# Helical binder against an archaeal phosphatase-family protein: changes at the interface

## The target and its site

The target is a dual specificity protein phosphatase family protein from Heimdallarchaeum, possibly one domain of a longer chain. Enzymes of this family typically remove phosphate groups from proteins.

Target sequence: MVVNFSWLIENEIAGSAFPHLKSDIDFYYSQGIRAMVTLTASKPQFMDRIEQLNINHLHLPIIDFSVPHDKDIYTYLNFIEQNLPKNPVLVHCYAGIGRTGTMLALYLVWFKNLSGEDAINYVRHIRNPSIETLEQEDLVLSFANNINYHREAYKKYFN

The binder is a 92-residue bundle of three helices. Helix 1 and helix 2 supply most of the contacts.

Starting binder sequence: SRTPEELDEDVMAMLQRLARRASAGDEGADEAFEQLSQALMGRLRRQIAALEASGRGRRELRRLQRLLARIEALAREAERAVRRYRRRHGLQ

Co-folded model of the target and the binder:
Amino acid sequence: MVVNFSWLIENEIAGSAFPHLKSDIDFYYSQGIRAMVTLTASKPQFMDRIEQLNINHLHLPIIDFSVPHDKDIYTYLNFIEQNLPKNPVLVHCYAGIGRTGTMLALYLVWFKNLSGEDAINYVRHIRNPSIETLEQEDLVLSFANNINYHREAYKKYFN
Amino acid sequence: SRTPEELDEDVMAMLQRLARRASAGDEGADEAFEQLSQALMGRLRRQIAALEASGRGRRELRRLQRLLARIEALAREAERAVRRYRRRHGLQ
């Protein structure tokens, strides 16, 4: 069983720490996970098992304790849009706290139209602790405060 | 460091804001409120069942039961308020 696994929203999107074992991949599959986002510099060691199980995979490295760039956010959101609702998504970094929490909050801002504050509050309630640095908090708040700009930039990025 | 009770108040404030948006007819707010409140209530029910089965954590059990009851009450109030909004504006 992978460390720090929990659903942010049941059968929709979940977070966890880094999957170190082949059995961690099998655990994701047993939970209904069919898509994964890896936020660490390195991919999981068992990419062949991920492929064998037909789990869609996005590698989106973010420096530890840091934040994604806008283009990384749009790639992430597009990956989710291509997968949900049919393919529940797992987002992980190393500990499943800072970077994972940040991306889960961005999910809520984009797909549930929450303010940044509300998205952070929800993620932290479900997955305590989450979102480690002021830079990560500020990124979520800024993204939400500029949501109309980001929706237009997203359209242009994928046009 | 945020206490569990402080986190409960933060999430309640979030749900209340979202319910107010839904009651005002804000596009998509009623769907978001339904999805997030149902997800949280489902999680709380599972946590409560686990604590009851273990017989441990009576303080945590009471906290979760109180939070669940507050969310359930808010959901009923929000449902009624959304219905009133829709009737006033001739919507389904």

Every structure and binding outcome described here is computed; none has been measured in an experiment.

The site combines greasy and charged surface. Ile9, Leu114, Tyr122 and Ile126 offer hydrophobic contact, while Glu10, Lys112, Asp118 and His125 offer charged or polar partners. In the starting model, the binder's Leu36 lies against Ile9, Leu114 and Tyr122, its Met14 covers Asp118 and Tyr122, and its Arg17 and Arg46 form salt bridges with Asp118 and Glu10.

## The middle of helix 2, facing Lys112 and Tyr122

Trial 1 makes one change to the starting design, glutamine 35 to phenylalanine. Gln35 sits on helix 2 and hydrogen-bonds to the target's Lys112. Introduced into this binder, the change is predicted to be a large setback for binding, so the starting design remains the best. Phe35 now lies against Ile9 and Lys112, but Val11 loses Tyr122, Arg21 loses its hydrogen bond to the Asn113 backbone, and Ala32 loses Lys112. The new hydrophobic contact probably does not make up for these losses.

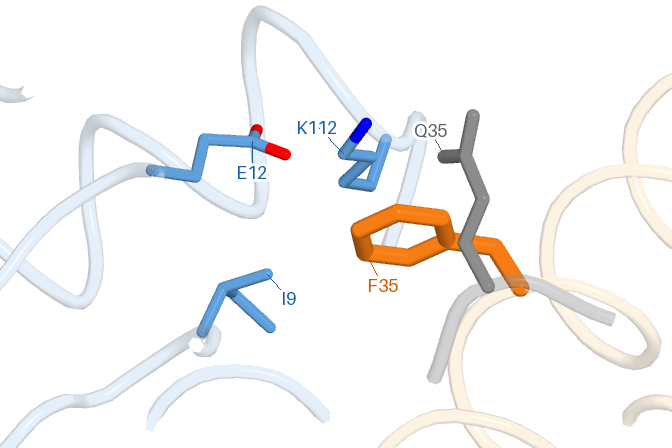
Close-up of glutamine 35 to phenylalanine, with the old side chain in gray, the new one in orange and target residues Ile9, Glu12 and Lys112 in blue. Here and below, any dashes link polar atoms that lie close in one sampled model; the discussion ignores those that don't recur across predictions.

Trial 2 also starts from the starting design and combines leucine 7 to alanine, alanine 32 to glutamine, and glutamine 35 to phenylalanine. Leu7 rests on the target's Asn128, Ala32 on Lys112, and Gln35 hydrogen-bonds to Lys112. The likely effect of the set is that binding gets much weaker, and the best design is unchanged. The model finds no dependable placement for this variant, so its contacts cannot be read. Alanine's smaller side chain may cost contact at position 7, but the changes are not separated.

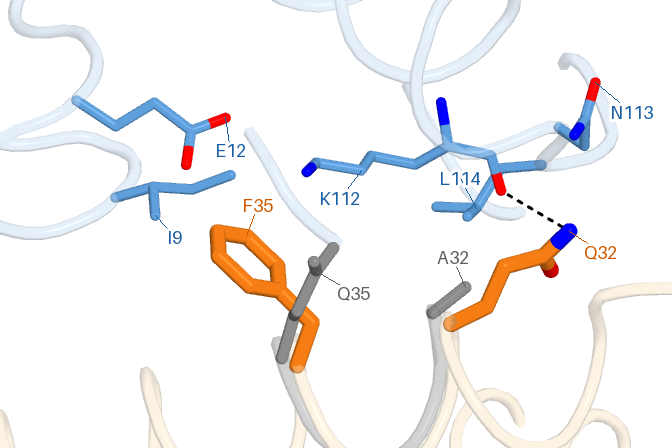
Close-up of glutamine 35 to phenylalanine and alanine 32 to glutamine, with target residues Ile9, Glu12, Lys112, Asn113 and Leu114.

Trial 3 changes leucine 18 to phenylalanine, leucine 36 to tyrosine, and leucine 40 to threonine, again in the starting design. Leu18 touches Leu114, Leu36 covers Ile9, Leu114 and Tyr122, and Leu40 only grazes Tyr122, His125 and Ile126. What this set produces, where the target is concerned, is much weaker predicted binding; the starting design still leads. No trustworthy pose emerges. Tyrosine and threonine both bring hydroxyl groups to a largely hydrophobic patch, which may be part of the problem.

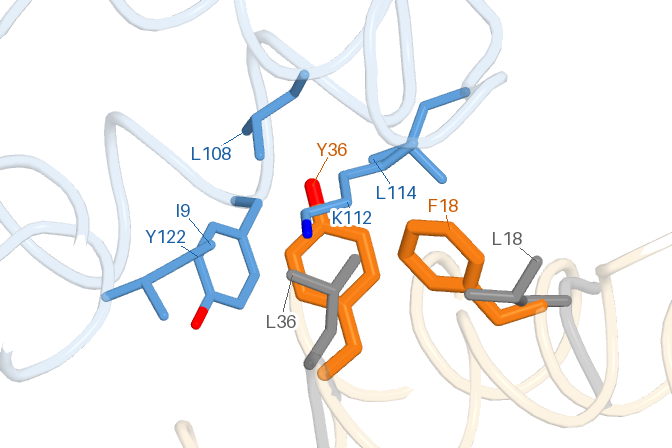
Close-up of leucine 36 to tyrosine and leucine 18 to phenylalanine, laid onto the earlier design's pose, with target residues Ile9, Leu108, Lys112, Leu114 and Tyr122.

Trial 4 changes glutamine 35, leucine 36 and leucine 67 to phenylalanine in the starting design. Gln35 and Leu36 have the contacts already described; Leu67, on helix 3, just reaches His125. Introduced into this binder, the trio is predicted to be an improvement for binding, and it becomes the best design so far. Phe35 meets Ile9 and Lys112, Phe36 covers Leu108, Lys112, Leu114 and Tyr122, and Phe67 rests on His125. The broader aromatic surface plausibly helps as a group. Since Phe35 alone fares far worse in trial 1, it cannot be credited by itself.

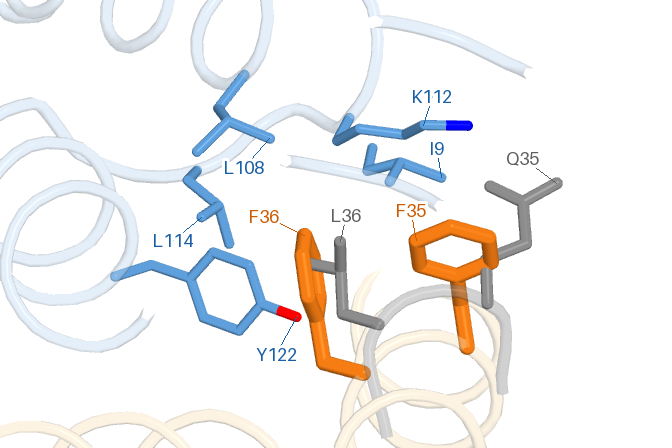
Close-up of leucine 36 to phenylalanine and glutamine 35 to phenylalanine, with target residues Ile9, Leu108, Lys112, Leu114 and Tyr122.

Trial 5 changes phenylalanine 35 to glutamine, phenylalanine 36 to leucine, and alanine 39 to valine in the new best design. The two phenylalanines hold the contacts just listed, while Ala39 skims Tyr122. The likely effect of this set is that binding gets much weaker, so the trial 4 design stays. Gln35 regains a hydrogen bond to Lys112 and adds one to Glu12, Leu36 returns to Ile9, Leu114 and Tyr122, and Val39 reaches Ile9. These gains do not explain the drop; losing two aromatic surfaces at once may.

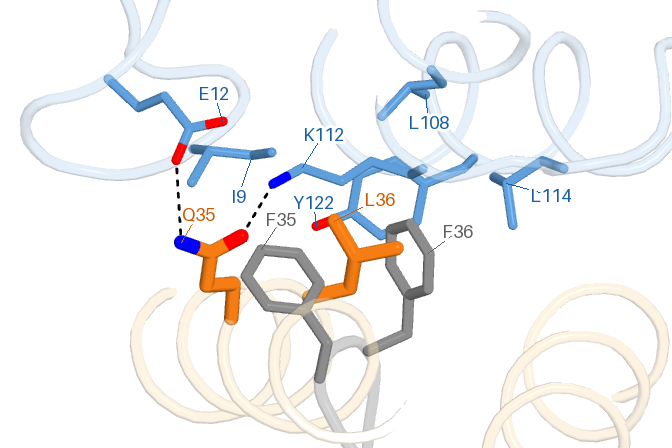
Close-up of phenylalanine 36 to leucine and phenylalanine 35 to glutamine, with target residues Ile9, Glu12, Leu108, Lys112, Leu114 and Tyr122.

## Helix 1, facing Asp118 and His125

Trial 6 changes aspartate 8 to glutamate, phenylalanine 36 to asparagine, and phenylalanine 67 to leucine. Asp8 hydrogen-bonds to His125, Phe36 spans Leu108, Lys112, Leu114 and Tyr122, and Phe67 also touches His125. What this set produces, where the target is concerned, is much weaker predicted binding, and the trial 4 design is kept. The modelled pose is too uncertain to interpret. Polar Asn36 is likely a poor match for the hydrophobic residues there, though the other changes may contribute.

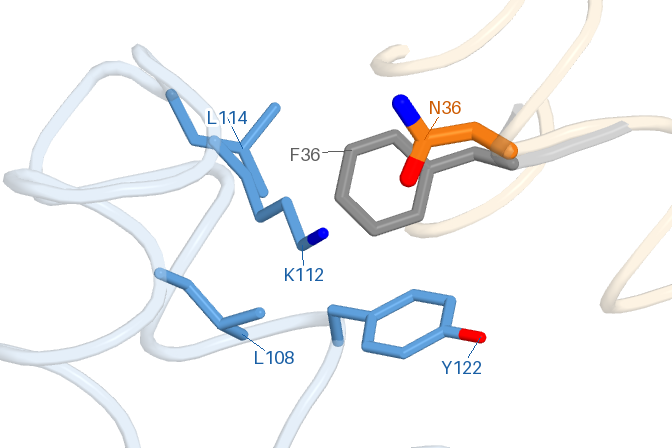
Close-up of phenylalanine 36 to asparagine, laid onto the earlier design's pose, with target residues Leu108, Lys112, Leu114 and Tyr122.

Trial 7 changes methionine 14 to isoleucine, alanine 32 to aspartate, and alanine 39 to arginine. Met14 lies across Leu114, Asp118 and Tyr122; Ala32 lightly meets Lys112, and Ala39 Tyr122. Introduced into this binder, the set is predicted to be a large setback for binding, and the best design does not change. Without a reliable pose, the cause stays open: a negative Asp32 near Lys112 looks reasonable on charge alone.

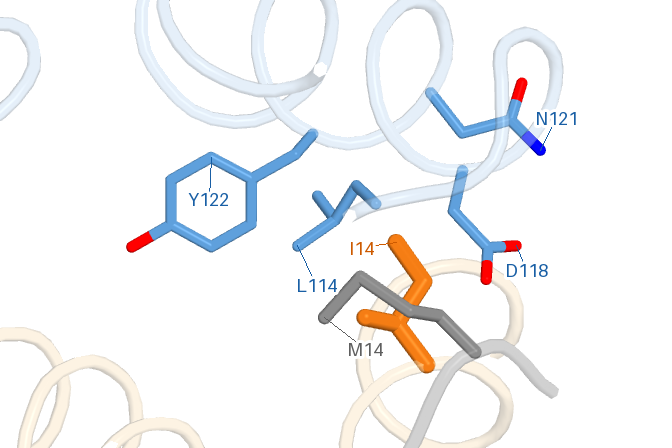
Close-up of methionine 14 to isoleucine, with target residues Leu114, Asp118, Asn121 and Tyr122.

Trial 8 changes leucine 7 to arginine, valine 11 to glutamine, and arginine 17 to tyrosine. Leu7 covers Arg124 and Asn128, Val11 rests on His125, and Arg17 forms a salt bridge with Asp118. The likely effect of the set is that binding gets much weaker; the trial 4 design remains in front. The model again cannot settle the binder on the target. Arg7 would bring positive charge towards Arg124, a probable clash of like charges, but three changes are mixed here.

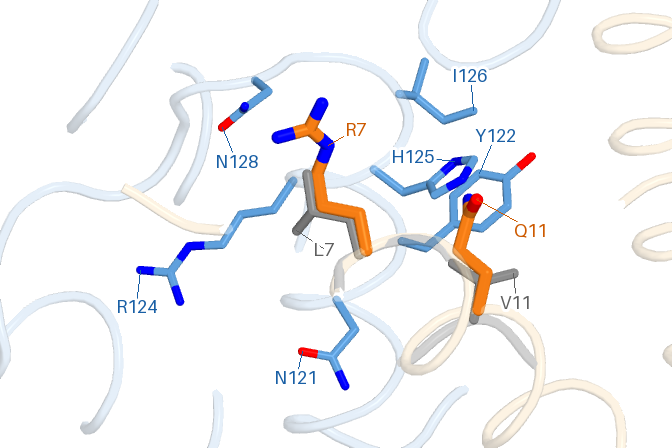
Close-up of leucine 7 to arginine and valine 11 to glutamine, laid onto the earlier design's pose, with target residues Asn121, Tyr122, Arg124, His125, Ile126 and Asn128.

Trial 9 tests arginine 17 to tyrosine alone, removing the side chain that pairs with Asp118. What this change produces, where the target is concerned, is much weaker predicted binding, and the best design stands. No firm pose is available, but the change is isolated. Tyrosine is neutral and cannot replace the salt bridge, which probably accounts for much of the loss.

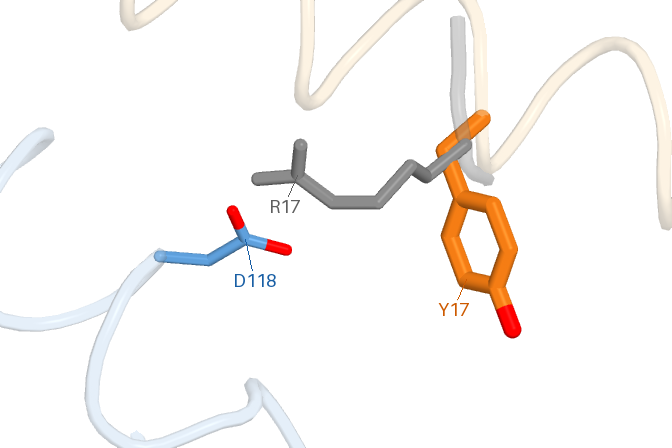
Close-up of arginine 17 to tyrosine, with target residue Asp118.

## Helix 2 beside Ile9, and its neighbors

Trial 10 changes aspartate 10 to asparagine, glycine 28 to alanine, and alanine 39 to glutamate. Asp10 touches Asn121, Gly28 has no steady target contact, and Ala39 brushes Tyr122. Introduced into this binder, the set is predicted to be an improvement for binding and becomes the best design so far. Asn10 keeps Asn121. Glu39 lies against Ile9, and its side chain hydrogen-bonds to the Glu10 backbone, a plausible source of the gain, although the changes are not separated. Arg43 now hydrogen-bonds to the backbones of Trp7 and Leu8 instead of Ile126.

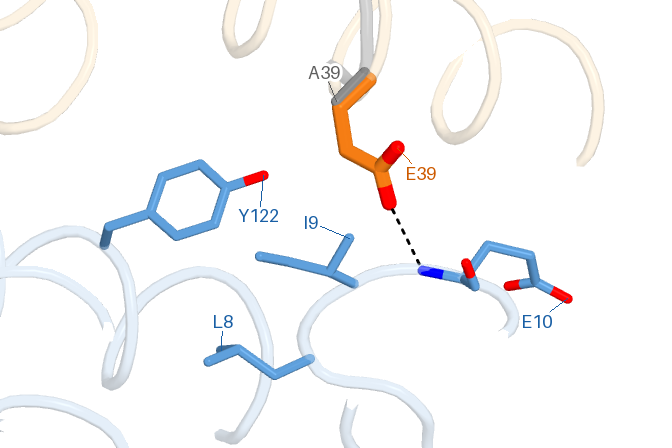
Close-up of alanine 39 to glutamate, with target residues Leu8, Ile9, Glu10 and Tyr122.

Trial 11 changes valine 11 to proline, phenylalanine 35 to tryptophan, and arginine 43 to glutamate in this newer design. Val11 rests on His125, Phe35 on Ile9 and Lys112, and Arg43 has the two backbone bonds plus contact with Ile126. The likely effect of the set is that binding gets much weaker, so the trial 10 design is retained. The pose is unreliable. Proline commonly disrupts helices, making Pro11 a likely contributor, but not a proven sole cause.

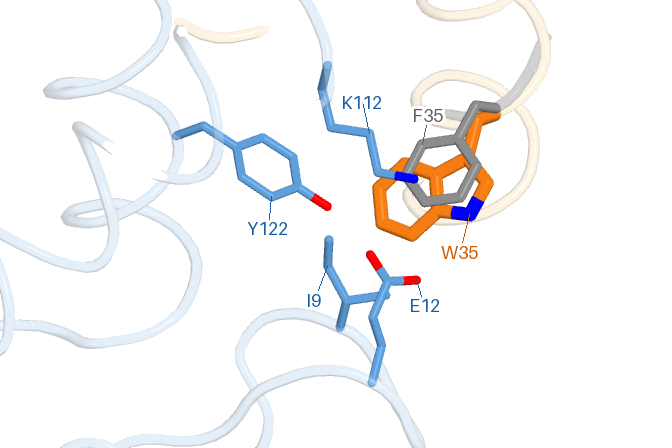
Close-up of phenylalanine 35 to tryptophan, with target residues Ile9, Glu12, Lys112 and Tyr122.

Trial 12 changes leucine 7 to tyrosine, methionine 14 to asparagine, and phenylalanine 36 to isoleucine. Leu7 covers Arg124, His125 and Asn128, Met14 covers Leu114, Asp118 and Tyr122, and Phe36 retains its broad contact around Tyr122. What this set produces, where the target is concerned, is much weaker predicted binding; the trial 10 design still leads. No contacts can be assigned with confidence. Asn14 and Ile36 both give up hydrophobic or aromatic surface, a possible reason.

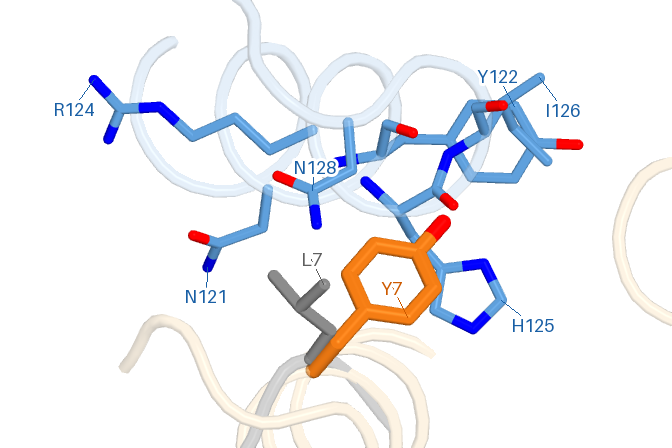
Close-up of leucine 7 to tyrosine, laid onto the earlier design's pose, with target residues Asn121, Tyr122, Arg124, His125, Ile126 and Asn128.

Trial 13 makes a single change, arginine 43 to asparagine. Arg43 hydrogen-bonds to the backbones of Trp7 and Leu8 and lies against Ile126. Introduced into this binder, the change is predicted to be an improvement for binding and is carried forward as the best design so far. Asn43 keeps Ile126 but loses both hydrogen bonds, and Leu40 loses its contact with Tyr122. The contacts therefore do not explain the gain.

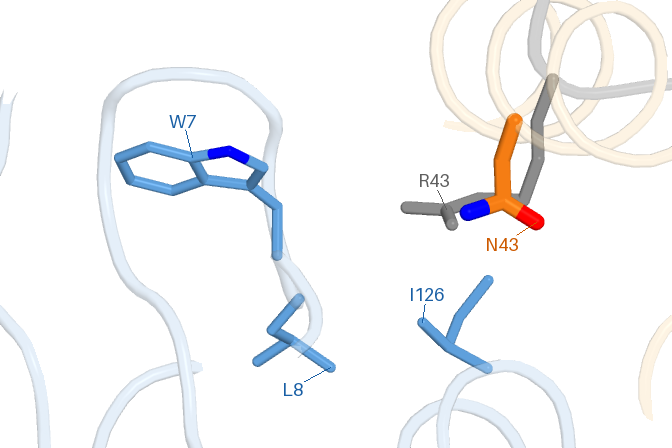
Close-up of arginine 43 to asparagine, with target residues Trp7, Leu8 and Ile126.

## From the start of helix 1 to Ile126

Trial 14 changes arginine 2 to serine, leucine 7 to alanine, and glutamate 39 to tryptophan. Arg2 sits near the like-charged Arg124, Leu7 covers Arg124, His125 and Asn128, and Glu39 engages Ile9 and the Glu10 backbone. The likely effect of the set is that binding gets much weaker, leaving the trial 13 design as the best. The model offers no secure pose. Trp39 lacks glutamate's charge and Ala7 is smaller than leucine; either may matter.

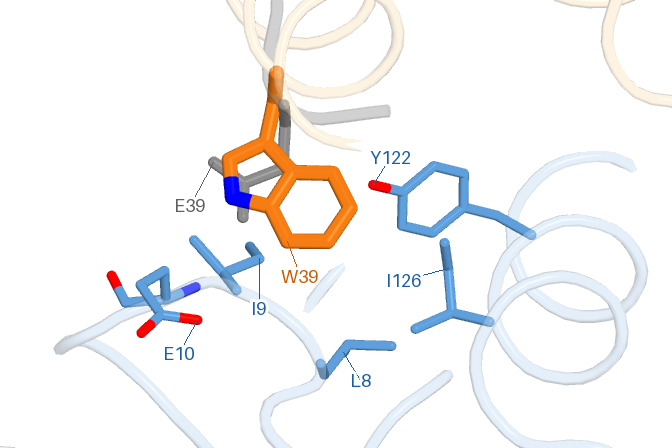
Close-up of glutamate 39 to tryptophan, with target residues Leu8, Ile9, Glu10, Tyr122 and Ile126.

Trial 15 changes arginine 2 to glutamate, aspartate 8 to arginine, and methionine 14 to glutamate. Arg2 is near Arg124, Asp8 hydrogen-bonds to His125, and Met14 touches Leu114 and Asp118. What this set produces, where the target is concerned, is much weaker predicted binding, and the trial 13 design is kept. Its placement is not dependable. Glu14 would put negative charge near Asp118, a likely penalty within a mixed set.

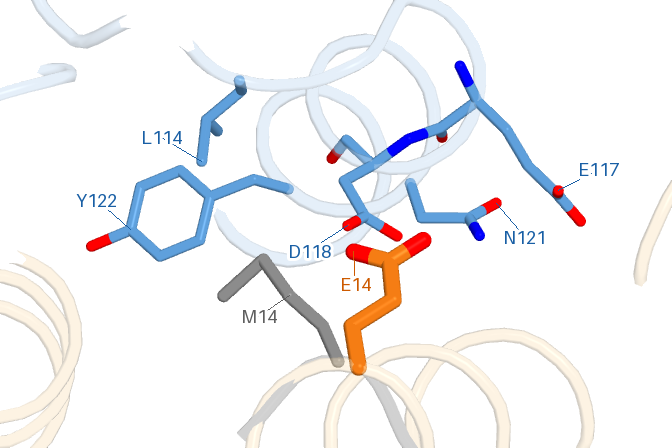
Close-up of methionine 14 to glutamate, laid onto the earlier design's pose, with target residues Leu114, Glu117, Asp118, Asn121 and Tyr122.

Trial 16 changes leucine 7 to alanine, glutamate 39 to lysine, and isoleucine 48 to leucine. Leu7 and Glu39 have the contacts given in trial 14; Ile48 has no steady contact with the target. Introduced into this binder, the set is predicted to be a setback for binding, and the trial 13 design stays ahead. Ala7 only grazes His125, and Lys39 keeps Ile9 but loses the bond to the Glu10 backbone. These losses plausibly contribute; Leu48 still makes no steady contact.

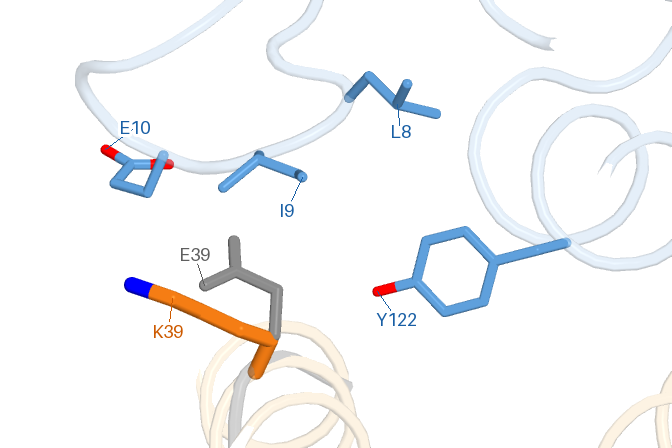
Close-up of glutamate 39 to lysine, with target residues Leu8, Ile9, Glu10 and Tyr122.

Trial 17 changes leucine 40 to phenylalanine alone. Leu40 lightly meets Tyr122, His125 and Ile126. The likely effect of the change is that binding gets much weaker, so it is not carried forward. Phe40 makes fuller contact with all three residues, yet Val11 loses Tyr122 and Glu39 loses Ile9. The larger ring may disturb its neighbors more than it helps.

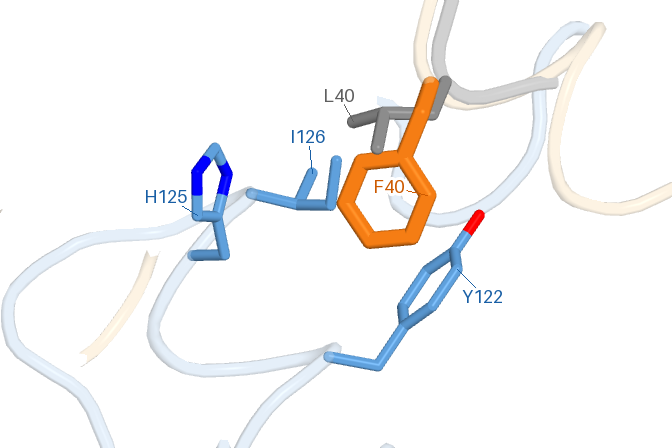
Close-up of leucine 40 to phenylalanine, with target residues Tyr122, His125 and Ile126.

## The overall best design

The trial 13 design is the overall best, and its binding is predicted to be far better than that of the starting design. It carries Asn10, Ala28, Phe35, Phe36, Glu39, Asn43 and Phe67.

Final binder sequence: SRTPEELDENVMAMLQRLARRASAGDEAADEAFEFFSQELMGNLRRQIAALEASGRGRRELRRLQRFLARIEALAREAERAVRRYRRRHGLQ

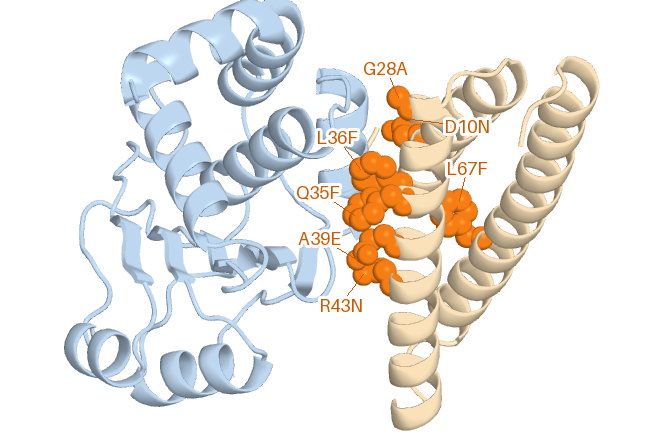
The whole final complex, with the target in pale blue, the binder in pale orange and the side chains that differ from the start as orange spheres.

## What this target wants from a binder

The predictions favor a hydrophobic center on helix 2. Phe36 covers Leu108, Lys112, Leu114 and Tyr122, with Phe35 beside it on Ile9 and Lys112. Aromatic residues here succeed together with Phe67, but Phe35 alone does not, and the share due to each is unresolved. Sets placing tyrosine, asparagine or isoleucine at position 36 all fare far worse.

Around that center, charge should complement the target. Arg17, facing Asp118, has the clearest support, because its replacement by tyrosine is costly alone. Asp8, bonded to His125, and Glu39, which reaches Ile9 and the Glu10 backbone, also look worth keeping, though their replacements were tested only in sets.

On helix 1, the predictions favor keeping the hydrophobic residues Leu7, Val11 and Met14; every set that alters them does worse, without isolating any one. Position 43 favors asparagine over arginine, for reasons the contacts do not show. Position 40 favors leucine over the bulkier phenylalanine. The things to avoid are losing the positive charge opposite Asp118 and assuming that more contact at one position means better binding overall. Proline within helix 1 and negative charge near Asp118 are also best avoided, on more tentative evidence.